The target was 2-amino-4-hydroxy-6-hydroxymethyldihydropteridine pyrophosphokinase from Gammaproteobacteria.

Target sequence: MSVLSLMRCMNSQNNITLESKDLITVLISLGANLPSRFGTPIQTLSAAITNIANFANGKLLTSSFYQTEAVDCAPETPDFINAVVAVQLPKLITATELLGFLQELEKEFGRANDDAKNSPRKLDLDVLYFGDQLVTSRELEIPHPRAAERRFVIEPLTEIAPNLVLPGQSVSVQALLESLPIYPKVTKLH

Starting minibinder sequence: MKAKLRFIMYYALAAKFFIAYKQDKNGLKGLDEKTLEKLRKLANEIIKAKEKGEDYSKAAEKFIKILRETFKDNKEFQKFLDELEK

In silico complex, binder last:
């Protein structure tokens, strides 16, 4: 294997519908609404995406960034920046191992274990899809139980995988998006 | 926790090497055949140990060491490997 071929394999563009028994498709939702040591929320998400790409040994398929109104939060809470990424992982990486990586990443970016619900966060990472598996434990539920009800998840996800049917759903994410309330406002950034 | 995450990333690299090896053996002709066989054997050992829940850390370290030596003059690849060790 030439160096160039090896690097292309590790940094290859992911096909979200790749049919391989050696790889599993994973979808991750990202959110941030506070400045971090990396800068703005957009810069924070960009840094997080780079770390996820390194963990996966490859490029991600990344949605646009979206600005989302803060709901059920303290007054004057900044809007969130949200995105969804898709990545191919070798199949023997477990959901627990992925969760461990994401939790370590959140910790490095400044997540506190005692954060109040819906408080401003430096980085929030959720696993939306781990192949077609349903995962239910005290610490991890995949898909996230309310993901299908959240426009800030479904709209970015529809951008990159419109025909995907999430486990536990009977219709595509495109169809879910069409049925979701237009509020809270979610605005694609360019 | 960081040490465990490092070896998970080493597993991921070895697994992707093995997939590339199976998909495009002709693209691997630029490497010495002895080196390629060493890498393939180690990648297979790592995958099998991971599948069985056995310790693969020694094989993973050897795999990374061979990659570093093989591509020692590739600065971009060395930087990539350095990031995995963080």
């Amino acid at each position: 294997m030439s160096v160039l071929s090896l690097m292309r394999c590790m940094n290859s563009q992911n096909n979200i519908t790749l049919e391989s028994k050696d790889l599993i498709t994973v979808l991750i939702s990202l959110g941030a609404n506070l400045p971090s040591r990396f800068g703005t929320p957009i810069q924070t998400l960009s840094a997080a995406i780079t770390n996820i790409a390194n963990f996966a040994n490859g490029k991600l398929l990344t949605s646009s960034f979206y600005q989302t109104e803060a709901v059920d939060c303290a007054p004057e809470t900044p809007d969130f920046i949200n995105a969804v990424v898709a990545v191919q992982l070798p199949k023997l990486i477990t959901a627990t191992e992925l969760l461990g990586f994401l939790q370590e990443l959140e910790k490095e970016f400044g997540r506190a274990n005692d954060d109040a619900k819906n408080s401003p966060r430096k980085l929030d990472l959720d696993v939306l899809y781990f192949g077609d598996q349903l995962v239910t434990s005290r610490e991890l539920e995949i898909p996230h139980p309310r993901a299908a009800e959240r426009r800030f998840v479904i709209e970015p996800l529809t951008e990159i995988a419109p025909n995907l049917v999430l486990p536990g759903q009977s219709v595509s994410v495109q169809a879910l998006l069409e049925s979701l309330p237009i509020y809270p406002k979610v605005t694609k950034l360019h | 926790m960081k040490a465990k995450l490092r070896f998970i990333m080493y597993y991921a690299l070895a697994a992707k090497f093995f997939i590339a090896y199976k998909q495009d053996k002709n693209g691997l002709k630029g490497l010495d055949e002895k080196t390629l066989e060493k890498l393939r054997k180690l990648a297979n050992e790592i995958i099998k140990a991971k599948e069985k829940g056995e310790d693969y850390s020694k094989a993973a370290e050897k795999f990374i060491k061979i990659l570093r030596e093989t591509f020692k003059d590739n600065k971009e690849f060395q930087k990539f490997l350095d990031e995995l060790e963080k």

No experimental measurements underlie the structures or binding outcomes described here; all are predictions.

The first trial, Leu5Phe, strengthened predicted binding and was carried forward. In the binder's N-terminal loop, Leu5 had packed against target Phe101 and Glu104. Phe5 kept both and added Gly100. The larger ring probably covered more of this target helix, where glycine leaves room for a close approach.

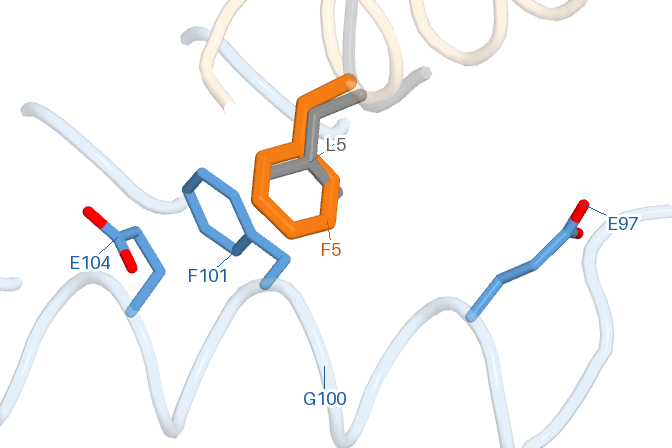
Leu5Phe near target Glu97, Gly100, Phe101 and Glu104, with the old side chain gray, the new one orange and target residues blue. Dashes in these pictures mark polar contacts in a single prediction; the text counts only contacts that most of the models share.

According to the model, Glu51Lys probably left recognition of the target intact, and it was not adopted. Both side chains packed against target Leu92 from binder helix 2, suggesting that the contact relied on their aliphatic stems more than their charge. Contacts gained elsewhere, with target Leu4 and Asn54, brought no evident benefit.

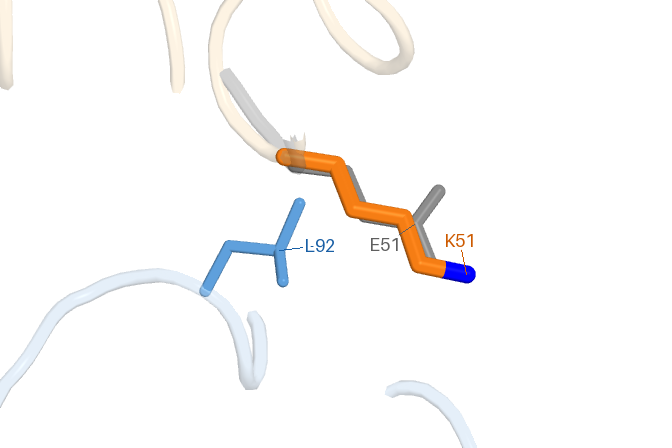
Glu51Lys beside target Leu92.

With Ala12Ile in place, the binder was predicted to bind better, and the change was kept. Ala12, in helix 1, had reached only target Pro90, whereas Ile12 also contacted Phe55, Ala56, Asn57 and Ile93. The branched side chain likely filled a largely hydrophobic space that alanine had left open. Elsewhere, binder Phe17 gained target Leu6, while Ile8 lost target Ile93 and Tyr11 lost its packing and hydrogen bond with target Leu92.

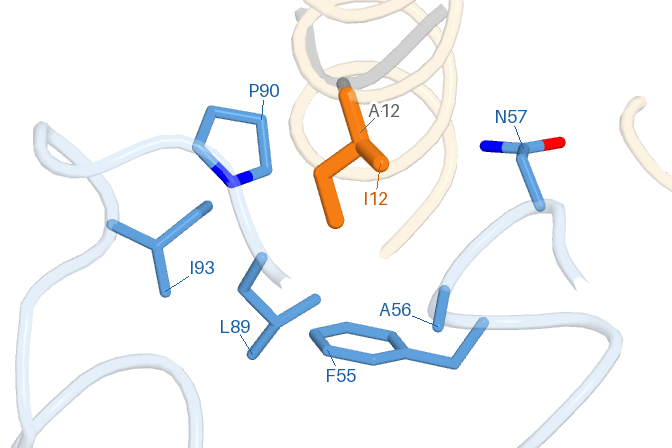
Ala12Ile among target Phe55, Ala56, Asn57, Leu89, Pro90 and Ile93.

For Met1Pro + Leu13Arg, predicted affinity fell far below that of the best design so far, and the pair was rejected. Binder Met1 had lain against target Phe101, Glu104 and Glu108, and Leu13 against target Asn57. The variant could not be placed reliably on the target. A rigid terminus or a long, charged side chain on helix 1 may have been responsible, but the two effects were not separated.

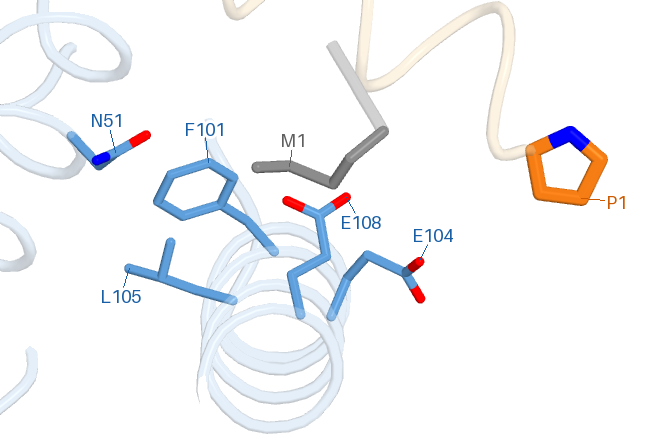
Met1Pro near target Asn51, Phe101, Glu104, Leu105 and Glu108, with the variant overlaid on the earlier design's pose.

Phe5Leu + Ile12Pro greatly weakened predicted binding and was discarded. No dependable binding mode remained to replace the packing of binder Phe5 around target Phe101 and Ile12 between target Phe55 and Pro90. Leucine at position 5 had been compatible with the starting interface, so proline was the likelier cause, though it was not tested alone. Lacking a backbone amide hydrogen, it could have distorted helix 1.

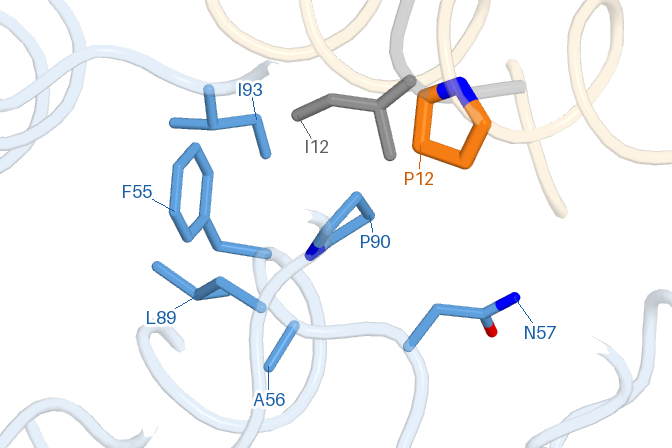
Ile12Pro with target Phe55, Ala56, Asn57, Leu89, Pro90 and Ile93.

In the model, Ile8Phe + Leu84Thr impaired recognition, and neither change was retained. Binder Phe8 kept the contacts of Ile8 with target Phe55 and Glu97 and added Ile93. In helix 4, Leu84 had only grazed target Asn54 and Asn57, and Thr84 made no consistent contact. The contacts alone did not explain the decline; the ring may have fitted poorly, or threonine may have destabilized its helix.

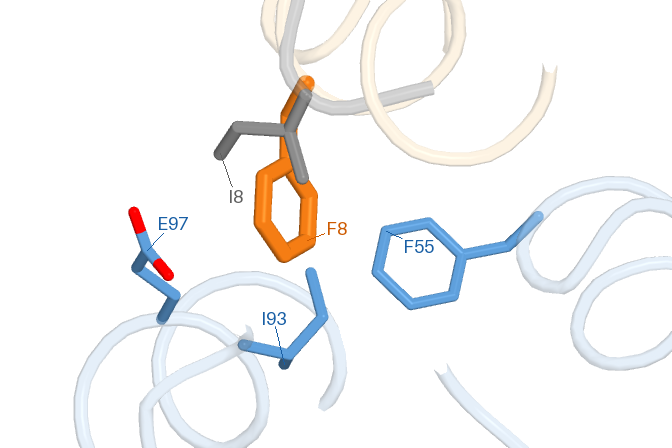
Ile8Phe beside target Phe55, Ile93 and Glu97.

With Ile8Leu + Phe80His in place, the binder was expected to bind better, and this variant became the best design so far. Leu8 reached target Phe55, Ile93 and Glu97, as Phe8 had, but with a smaller, more flexible side chain. In helix 4, Phe80 had packed against target Met7 and Asn57; His80 packed against Met10 and Asn57 and hydrogen-bonded to the latter. A polar ring plausibly suited that amide, although neither change could be credited alone. Binder Met1 also gained target Leu105, and Lys16 lost target Pro90.

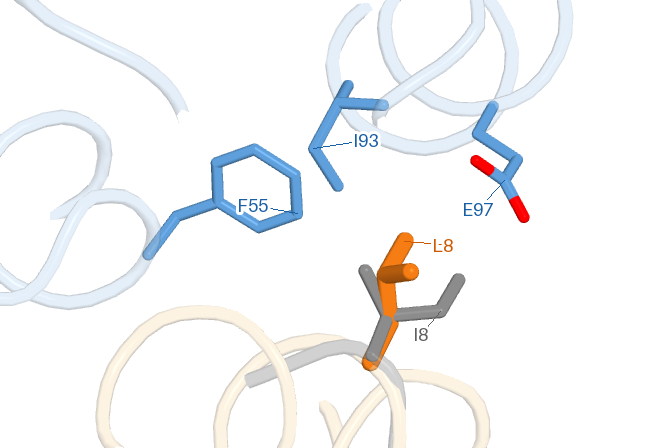
Ile8Leu beside target Phe55, Ile93 and Glu97.

The Gly27Ser variant roughly matched the best design so far in predicted affinity and was not kept. In a binder loop, Gly27 had formed a backbone hydrogen bond with target Ser5, whereas Ser27 only brushed target Leu6. A new hydrogen bond between binder Lys2 and target Asn51 may have offset the loss, or the original bond may have contributed little.

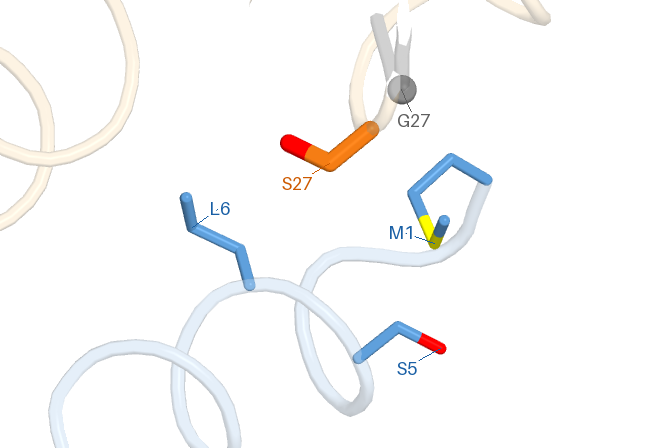
Gly27Ser near target Met1, Ser5 and Leu6.

Met1His preserved predicted binding and was set aside. Binder Met1 had packed against target Phe101, Leu105 and Glu108, while His1 made only a backbone hydrogen bond with Glu108. The packing at this chain end therefore appeared dispensable.

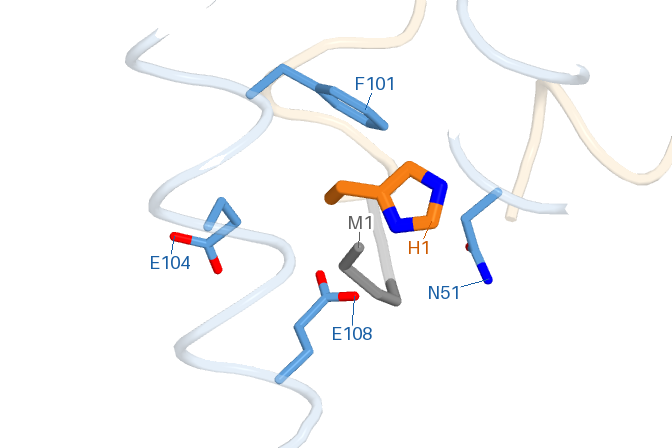
Met1His near target Asn51, Phe101, Glu104 and Glu108, with the old binder overlaid on the new pose.

The model indicated that Ile12Leu + Glu83Tyr probably left recognition unchanged, and the pair was not adopted. Leu12 retained target Phe55, Pro90 and Ile93 but lost Ala56. In helix 4, Glu83 had scarcely reached target Asn54, whereas Tyr83 packed against Asn51 and Asn54 and hydrogen-bonded to Asn51. The hydrogen bond to the backbone of target Leu92 passed from binder Lys50 to Tyr11, and binder Met9 lost its bond with target Asn57. Gains and losses may have cancelled.

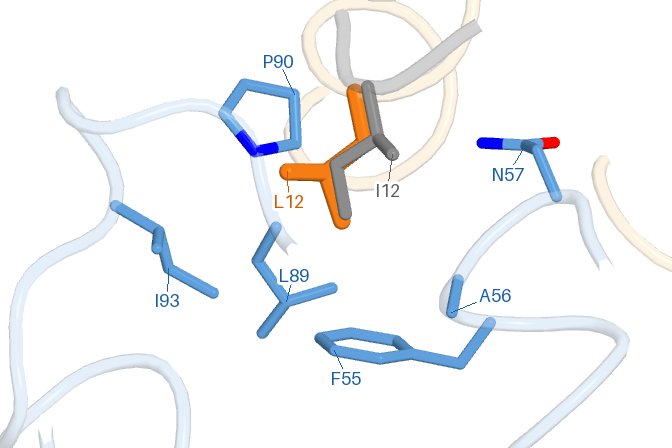
Ile12Leu among target Phe55, Ala56, Asn57, Leu89, Pro90 and Ile93.

With Met1Thr + Glu51Val in place, the binder was predicted to bind about as well, so both were left out. Thr1 gave up target Phe101 and Leu105, lay against Glu104 and Glu108, and hydrogen-bonded to Glu108. Val51 packed against target Leu92 as glutamate and lysine had, consistent with a contact that needed no particular charge.

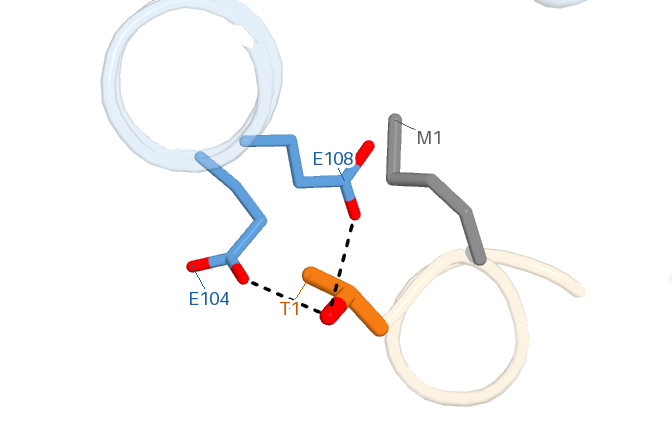
Met1Thr near target Glu104 and Glu108, with the old binder overlaid on the new pose.

For Met1Leu, computed affinity was level with that of the best design so far, which remained unchanged. Leu1 reproduced the packing of methionine against target Phe101, Leu105 and Glu108 and added Glu104. This was a conservative hydrophobic exchange at a probably mobile terminus.

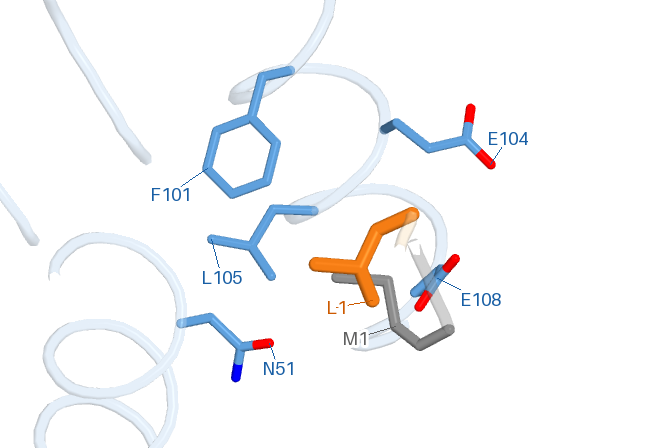
Met1Leu near target Asn51, Phe101, Glu104, Leu105 and Glu108, with the old binder overlaid on the new pose.

Met1Arg maintained predicted binding and was not carried forward. Arg1 kept target Phe101, lost Leu105, formed a salt bridge with Glu108 and hydrogen-bonded to Asn51. Binder Leu28 and Leu84 also gained target Leu6 and Asn57, respectively. Although the charges were complementary, an ion pair at a chain end may gain little in competition with water.

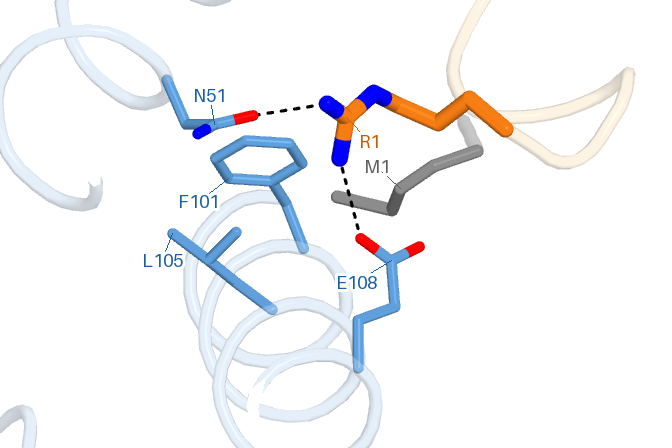
Met1Arg near target Asn51, Phe101, Leu105 and Glu108.

According to the model, Lys16Leu severely impaired recognition, and it was rejected. From helix 1, Lys16 had hydrogen-bonded to the backbone of target Ala56 and Gln88. Leucine has no side-chain donor and instead packed against target Met7, Leu18 and Asn57. The binder shifted, and its Phe17, Phe71 and His80 lost packing against target Leu6, Ser2 and Asn57, respectively. The lysine had probably helped to fix the orientation of the whole binder.

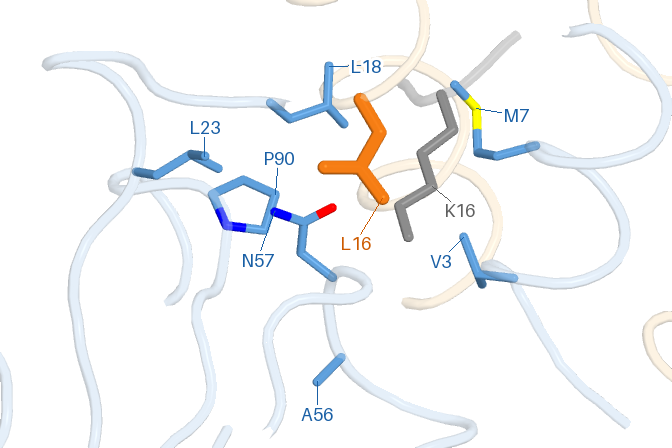
Lys16Leu with target Val3, Met7, Leu18, Leu23, Ala56, Asn57 and Pro90.

With Tyr11Phe in place, the binder was expected to bind much as before, and tyrosine was retained. Phe11, in helix 1, kept the contacts with target Pro90 and Ile93 and added Leu92. The ring seemed sufficient on this nonpolar patch without the hydroxyl.

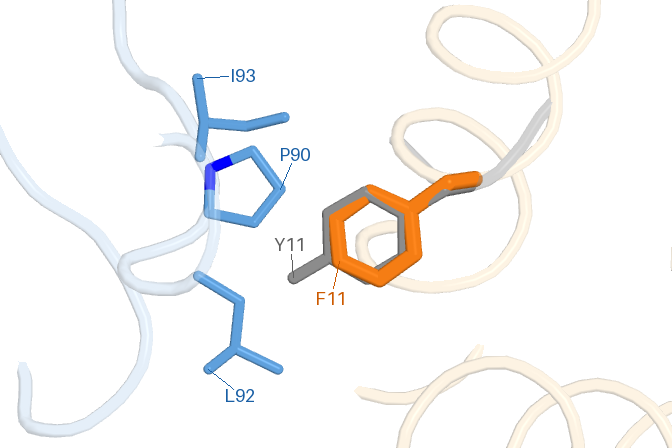
Tyr11Phe beside target Pro90, Leu92 and Ile93.

The best design overall came from the seventh trial and carried Leu5Phe + Ile8Leu + Ala12Ile + Phe80His. It had a confidently modelled interface and was predicted to bind far better than the starting design.

Final sequence: MKAKFRFLMYYILAAKFFIAYKQDKNGLKGLDEKTLEKLRKLANEIIKAKEKGEDYSKAAEKFIKILRETFKDNKEFQKHLDELEK

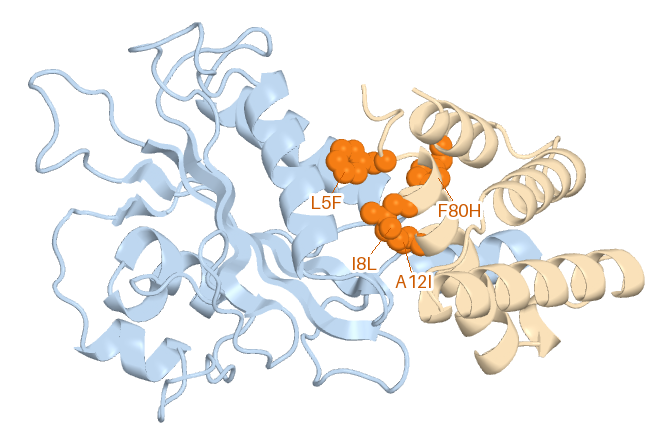
The final complex, with the target pale blue, the binder pale orange and side chains that differ from the start as orange spheres.

Overall, the predictions favored a hydrophobic binder face with a precisely placed polar anchor. That face comprised an aromatic ring at position 5 against target Gly100 and Phe101, a medium-sized aliphatic residue at 12 between target Phe55, Pro90 and Ile93, and a ring at 11 over target Pro90. The anchor was Lys16, bonded to the backbone of target Ala56 and Gln88. Leucine at 8, against target Phe55 and Ile93, and histidine at 80, bonded to target Asn57, were favored as a pair. Salt bridges from binder Lys4, Lys22 and Lys50 to target Glu104, Asp22 and Glu97, respectively, were present but untested. Binder positions 1, 27 and 51 accepted other residues without gain. The predictions argued against a hydrophobic replacement for Lys16 and, with the cause less certain because changes were paired, against proline at 12, Met1Pro + Leu13Arg and Ile8Phe + Leu84Thr.